Scientist: How does a small helical binder grip a surface where aromatic side chains lie among lysines and glutamates? It has to cover the greasy patches without stranding the charges. The target is a sigma factor-like helix-turn-helix DNA-binding protein from Bacillaceae, and the design is a 67-residue minibinder.

Target: MGAVSIDIAANGRRLESAFPLHTVEGVESFLEKLVSLEELKYTAGDYDVTIWLVDFYEALYEAKLSQAEKKIVYFLYFEGYRQKDLTEMFGYHKNTVNTLKKRAILKLAKYYDEIRQLEVNF

Starting binder: NEEEEGEEVTPEGYAAFDRASDVFMEQNLALLFEPDPEERRRKRAESLQALMAAAAPPFRRLLRPLQ

Predicted starting complex, target first:
Amino acid sequence: MGAVSIDIAANGRRLESAFPLHTVEGVESFLEKLVSLEELKYTAGDYDVTIWLVDFYEALYEAKLSQAEKKIVYFLYFEGYRQKDLTEMFGYHKNTVNTLKKRAILKLAKYYDEIRQLEVNF
Amino acid sequence: NEEEEGEEVTPEGYAAFDRASDVFMEQNLALLFEPDPEERRRKRAESLQALMAAAAPPFRRLLRPLQ
């Protein structure tokens, strides 16, 4: 058998079965598990998890997050800061941090829902 | 304001940190796609050093876990 063919759409459907990323809950669950998924990538050599992570990283650039929204997600979920830490770092009120987080999660869910709709209509 | 180090941050200090953290975040998100682990570690270290250099003292306390 020759080189493995990476089918992004097929891998996207497998990712959606494990994490329904077209929903707010699915995106939030995936974000909360990012560190565990990164660890699994290195320890288990799981090729599917690596593709899921790459796909999600690209979604971060494609979901039209504002710079503030992207920054909140980055520090909360990639660097592991608490929301209160971010209020100190950026001078935001706690409600502002939570609002930016929720907006970012919603935009990511809409991105994946849009992709899902395109696949259903074909 | 130069005499009030430690816990007090000026508006200019917040703005400088905000800009530096934008740069830090963008650099480290781009590194998720860097396939060479040695280059990834080197570039992360440079990125973090730049952020630390731009950070007023109260921010350095918050950044310590990244080191």

Colleague: Every structure here is modelled, so each effect on binding is a prediction, not a measurement. The binder's first helix lies along the target's Lys70, Lys71, Tyr74 and Phe75, its second reaches Glu79, and its third meets Tyr81 and Met89.

Scientist: With the starting design as the current lead, is binding predicted to be better with L63Q?

Colleague: No, far worse. The binder's Leu63, in helix 3, only grazes the target's Tyr81 and Met89, and the mutant has no reliable pose. Such light contact doesn't explain the loss; perhaps leucine supports the binder's own fold.

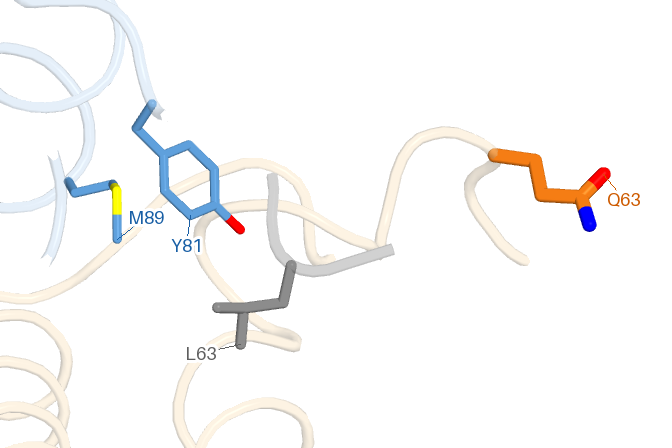
L63Q laid onto the earlier pose near target Tyr81 and Met89, with the old side chain gray, the new one orange and target residues blue. Only one of the repeated predictions is pictured each time, with dashes for its possible hydrogen bonds; the description keeps to bonds found in a majority of the models.

Scientist: How would you classify F17W: affinity-enhancing, affinity-reducing or neutral?

Colleague: Affinity-enhancing, by prediction, and it becomes the current lead. The binder's Phe17, in helix 1, rests against the target's Met89 and Phe90. Tryptophan keeps that packing and adds a hydrogen bond to the Met89 backbone, though binder Ser21 loses touch with Phe90. The larger ring and its NH donor plausibly suit this greasy patch with an accessible carbonyl.

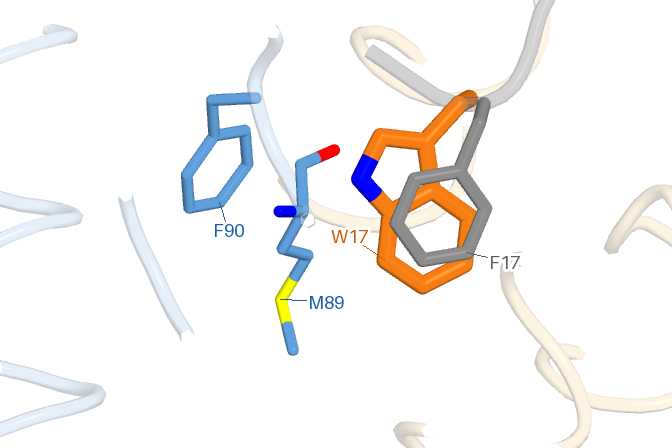
F17W beside target Met89 and Phe90.

Scientist: I need a binder at least as good as the current lead. Does D18A clear that bar?

Colleague: No, it is predicted to fall far short. Asp18 in helix 1 holds the target's Lys71 through a salt bridge and a backbone hydrogen bond. The mutant shifts, Ala18 meets target Tyr42 instead, and binder Asp22, Leu29 and Phe33 lose packing contacts. An acidic side chain here may help keep the helix in register.

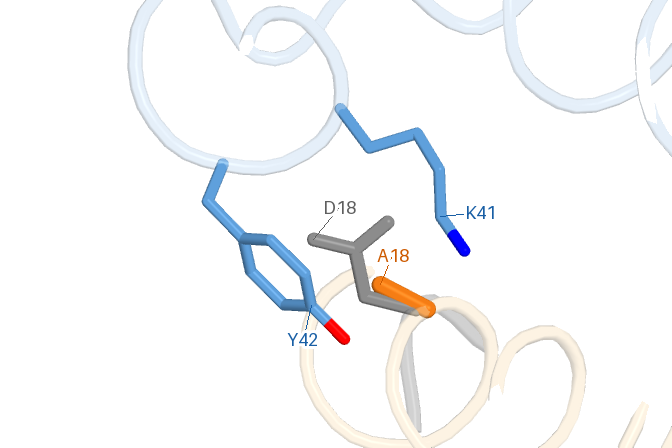
D18A near target Lys41 and Tyr42, with the old binder laid onto the new pose.

Scientist: Does L66I compromise binding?

Colleague: No, the prediction matches the current lead, which stays. Leu66 in helix 3 leans on the target's Glu79 and Tyr81. Isoleucine hardly reaches them, but binder Phe24 picks up Glu79, which may compensate.

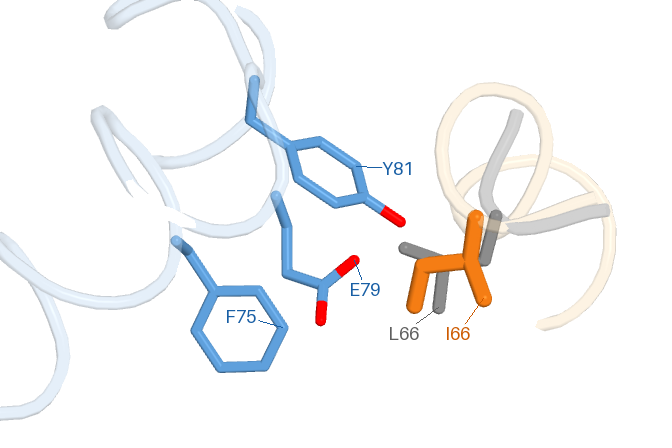
L66I with target Phe75, Glu79 and Tyr81.

Scientist: Is the interaction likely to be reinforced by M25Y?

Colleague: No, likely badly undermined. Met25 in helix 1 nestles among the target's Lys70, Lys71 and Tyr74. In a shifted pose, tyrosine instead hydrogen-bonds to target Thr50 and touches Leu53. A flexible chain probably fits between those lysine stems where a rigid ring cannot.

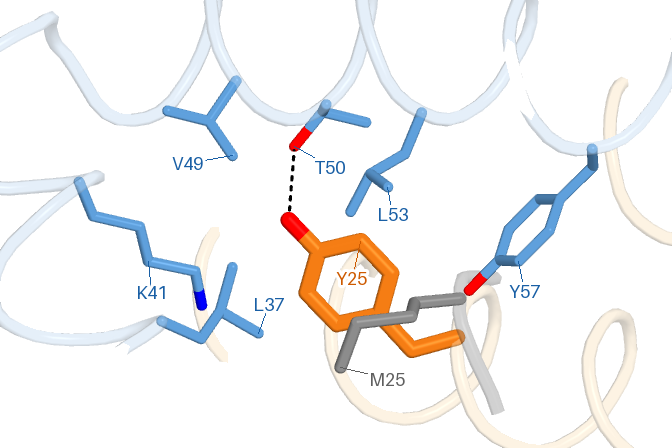
M25Y near target Thr50, Leu53 and Tyr57, with the old binder laid onto the new pose.

Scientist: In your opinion, does D18E push affinity up or down?

Colleague: Neither direction, the prediction suggests, so it isn't kept. Glutamate retains the backbone hydrogen bond to the target's Lys71 but loses the salt bridge, while binder Arg40 gains a hydrogen bond to target Tyr42. That bridge thus seems dispensable, although alanine's result suggests the nearby negative charge or polar side chain still matters.

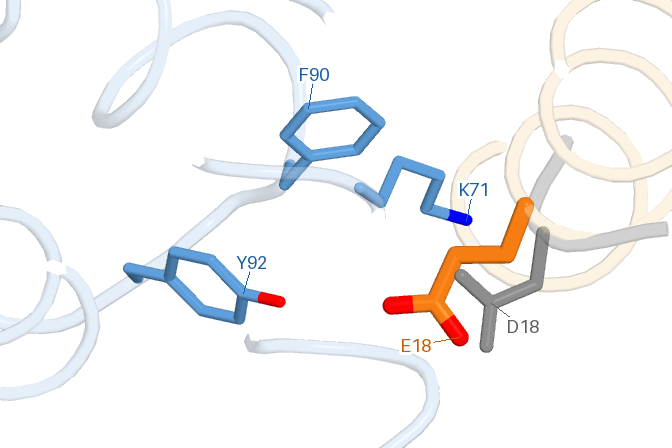
D18E with target Lys71, Phe90 and Tyr92.

Scientist: Does the binder bind better with N28K?

Colleague: No, far worse in the model. Asn28 in helix 1 sits against the target's Tyr74. Lysine keeps that contact and pairs with target Glu79, but the pose shifts: binder Arg44 loses its own bridge to Glu79, and binder Phe24 leaves target Phe75. The new charge seems to compete for a partner already taken.

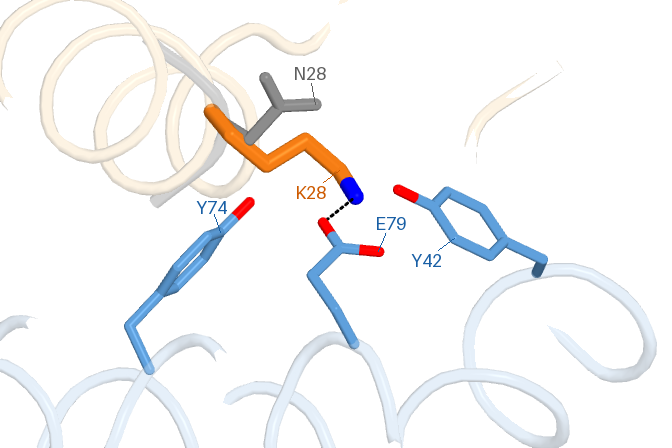
N28K with target Tyr42, Tyr74 and Glu79.

Scientist: Which class does F24M fall into?

Colleague: Strongly affinity-reducing, as predicted. Phe24 in helix 1 packs against the target's Tyr74 and Phe75, whereas methionine just brushes Tyr74. Binder Asn28 gains a hydrogen bond to Tyr74, but binder Leu29 loses target Tyr57. This aromatic cluster apparently needs a broad ring, and greasiness alone is not enough.

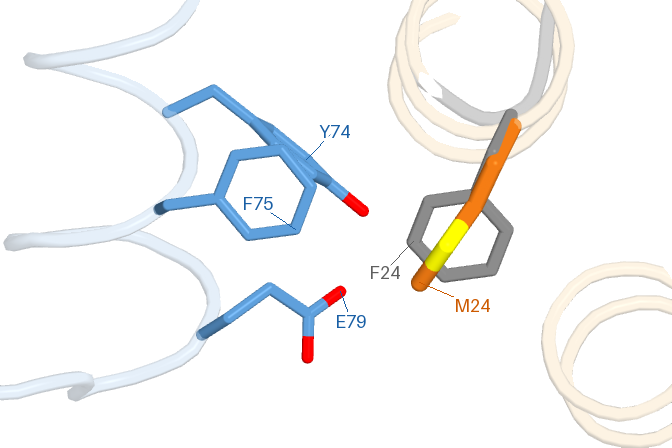
F24M with target Tyr74, Phe75 and Glu79.

Scientist: Is R61W at least as good as the current lead?

Colleague: No, its predicted binding falls far short. Arg61 in helix 3 forms a salt bridge with the target's Glu88, and the mutant finds no dependable pose. The lost bridge need not be the cause; a bulky, greasy ring may simply sit poorly at this polar position.

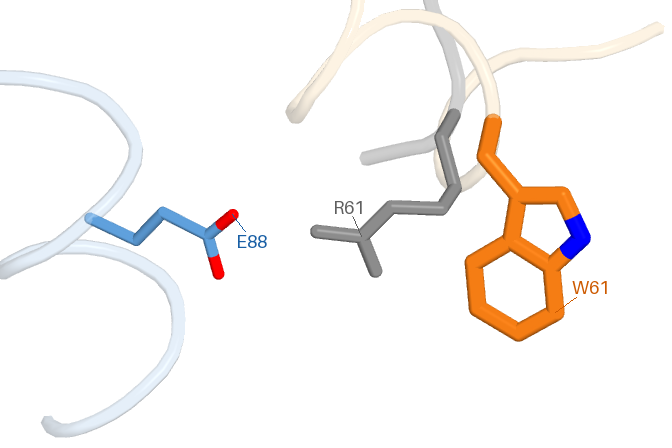
R61W laid onto the earlier pose near target Glu88.

Scientist: Does R40E compromise the interaction?

Colleague: Yes, severely, according to the prediction. Arg40 in helix 2 lies near the like-charged target Lys41, so reversing the charge looks helpful, yet no trustworthy pose emerges. The contacts don't explain this, though target Glu38 is also nearby and could repel a glutamate.

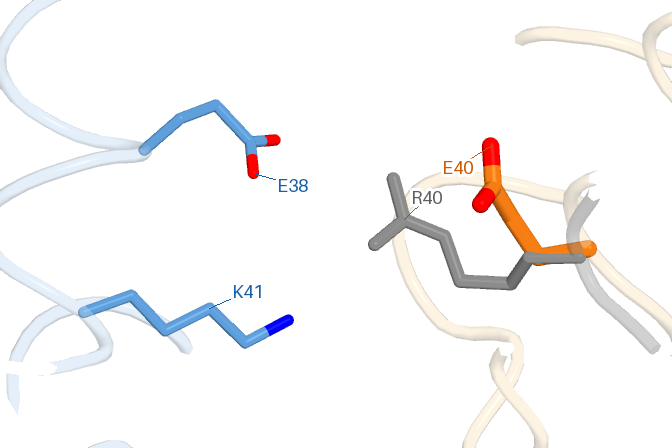
R40E laid onto the earlier pose near target Glu38 and Lys41.

Scientist: Is E26R likely to reinforce binding?

Colleague: No, it is likely to undermine it greatly. Glu26 in helix 1 pairs with the target's Lys70. Arginine makes no lasting target contact, and the binder docks differently, presumably because an attraction has become a repulsion.

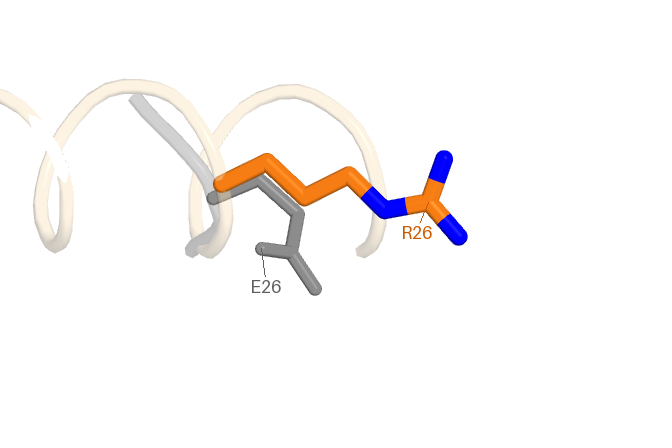
E26R, with the old binder laid onto the new pose and no target residue close enough to draw.

Scientist: What is your view of N1D: affinity up or down?

Colleague: Neither, as modelled, and the current lead stands. In the loop at the binder's very start, neither asparagine nor aspartate stays in contact with the target.

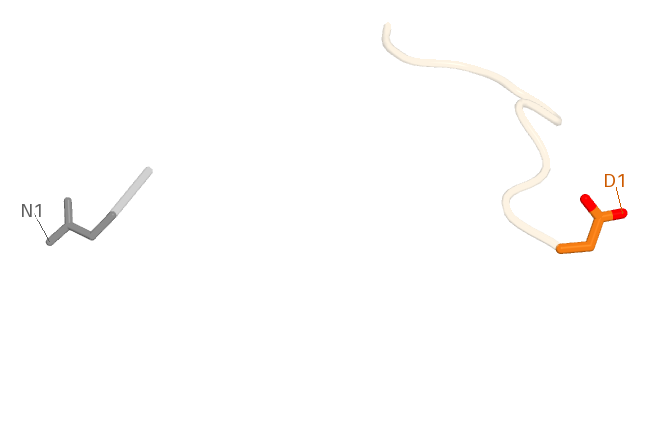
N1D, with the old binder laid onto the new pose and no target residue within drawing range.

Scientist: Is binding better with P65R?

Colleague: Yes, predicted to be better, and this mutant becomes the current lead. Pro65 in helix 3 scarcely meets the target's Tyr81, while arginine packs against it. A long cationic side chain suits an aromatic face, and removing proline may also steady the helix; the substitution doesn't separate those effects.

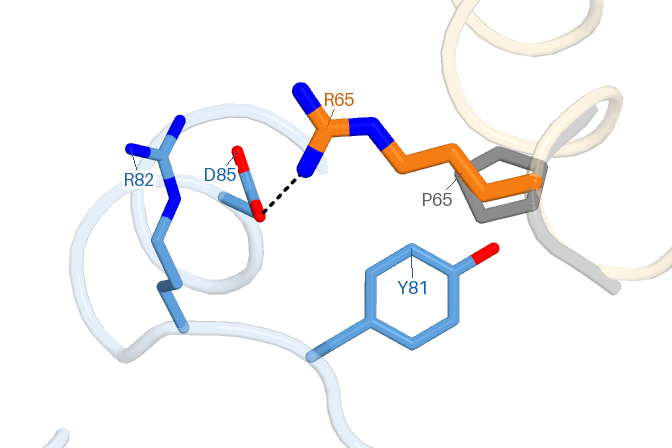
P65R with target Tyr81, Arg82 and Asp85.

Scientist: Would you call R44P enhancing, reducing or neutral?

Colleague: Sharply affinity-reducing in the prediction. Arg44 in helix 2 bridges to the target's Glu79. Proline has no stable target contact, although binder Leu32 gains packing on target Tyr57. Losing touch with Glu79 may be costly, and proline, lacking a backbone NH, may also distort the helix.

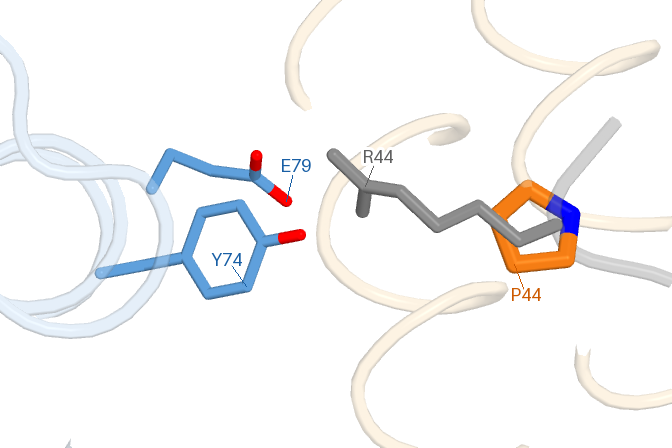
R44P with target Tyr74 and Glu79.

Scientist: Does L62R clear the bar set by the current lead?

Colleague: No, it is expected to miss by a wide margin. Leu62 in helix 3 packs against the target's Glu88 and Met89, and its backbone hydrogen-bonds to target Tyr81. The mutant adopts another pose, with arginine at target Asp48 and Ile51. The original niche probably needs a compact nonpolar group.

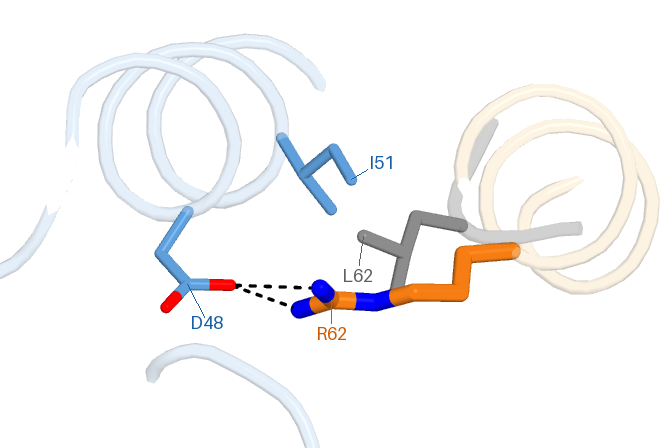
L62R near target Asp48 and Ile51, with the old binder laid onto the new pose.

Scientist: Is binding compromised by F59Q?

Colleague: No, it's a predicted improvement and becomes the current lead. Phe59 in helix 3 touches the target's Met89. Glutamine does too, and adds a hydrogen bond to the Met89 backbone. Binder Trp17 gives up its own bond to that backbone, and binder Leu66 loses target Glu79. The amide may be the better-placed donor, leaving tryptophan to supply packing.

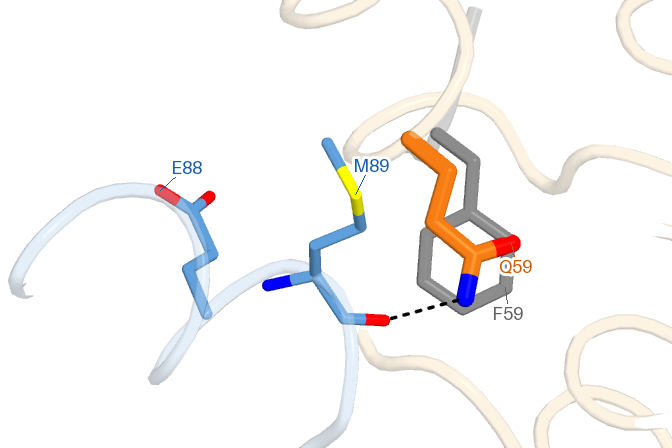
F59Q beside target Glu88 and Met89.

Scientist: Is R44Y likely to strengthen the interaction?

Colleague: No, likely to leave it as is, so arginine stays. Tyrosine replaces the salt bridge to the target's Glu79 with a hydrogen bond and packing, while helix 1 gains some contacts and loses others. Set beside proline, this suggests that position 44 needs an intact helix or a reach to Glu79, but no charge.

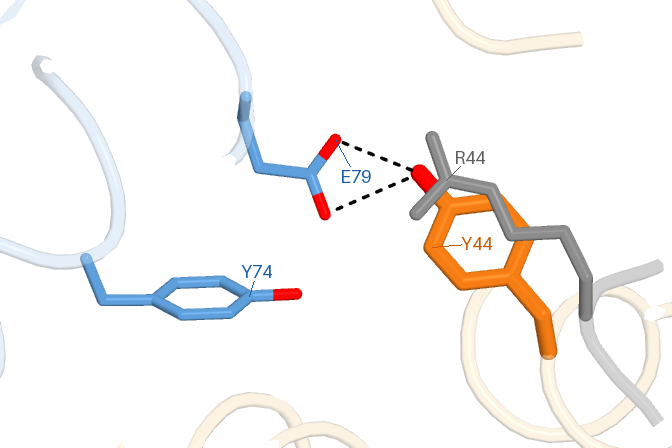
R44Y with target Tyr74 and Glu79.

Scientist: Which way do you think Y14T pushes affinity?

Colleague: Neither way in the model, and it isn't carried forward. Tyr14 in helix 1 covers the target's Phe90 and Gly91, and threonine loses both. Binder Trp17 regains its bond to the target's Met89 backbone, and binder Leu32 and Phe33 add packing, while binder Asp22 loses its bond to target Gln67. These changes may balance out.

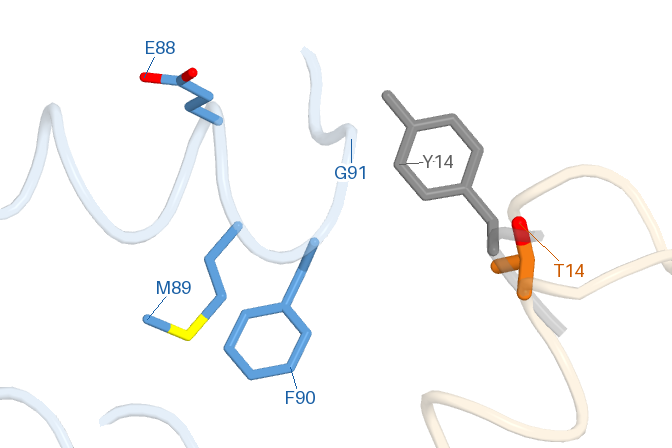
Y14T with target Met89, Phe90 and Gly91.

Scientist: Does the binder do better with R61E?

Colleague: No, predicted binding is about the same, and the current lead stays. The salt bridge to the target's Glu88 disappears, and glutamate finds no regular partner. That bridge evidently contributes little, so tryptophan's trouble more plausibly comes from its bulk or greasiness.

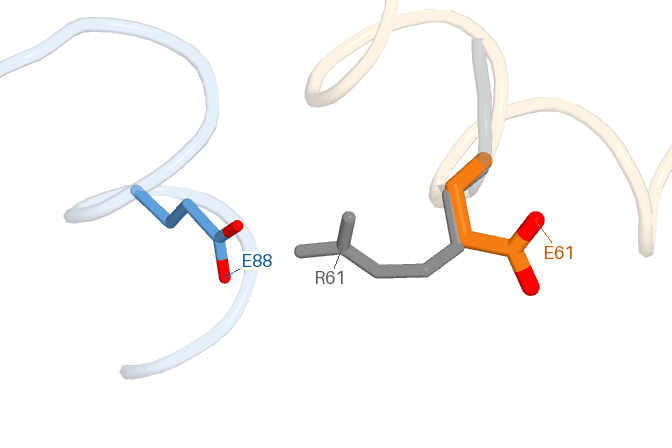
R61E near target Glu88.

Scientist: Which design comes out best overall?

Colleague: The one carrying F17W, P65R and F59Q. It is predicted to bind far better than the starting design, with a confidently modelled interface.

Final binder: NEEEEGEEVTPEGYAAWDRASDVFMEQNLALLFEPDPEERRRKRAESLQALMAAAAPPQRRLLRRLQ

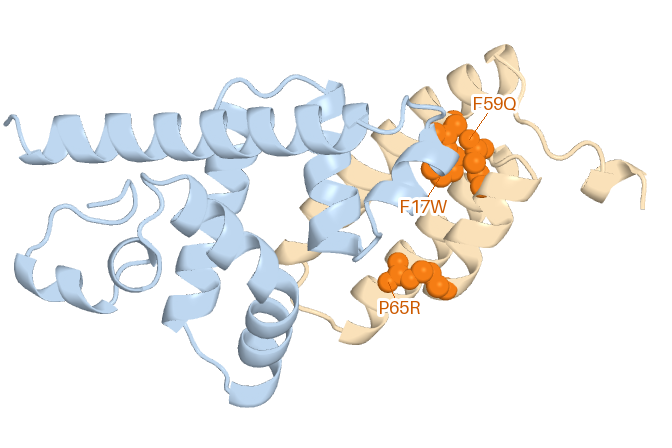
The final complex, with the target pale blue, the binder pale orange and side chains that differ from the start as orange spheres.

Scientist: So what does this target want from a binder?

Colleague: The predictions favor a first helix with an aromatic ring at 24 against the target's Tyr74 and Phe75, a flexible methionine at 25, and acidic residues at 18 and 26 facing target Lys71 and Lys70. Around target Met89, they favor tryptophan at binder position 17, a glutamine donor at 59 and leucine at 62, with leucine also kept at 63. Arginine at 65 suits target Tyr81, and either arginine or tyrosine at 44 serves target Glu79. Binder positions 1, 14 and 66 tolerate the substitutions tried, and 61 accepts either charge.

They disfavor stripping the side chain at 18 or the ring at 24, bulky rings at 25 or 61, proline at 44, glutamine at 63, positive charge at 26, 28 or 62, and glutamate at 40. A new salt bridge is no gain in these models when it comes at the cost of the pose and its packing.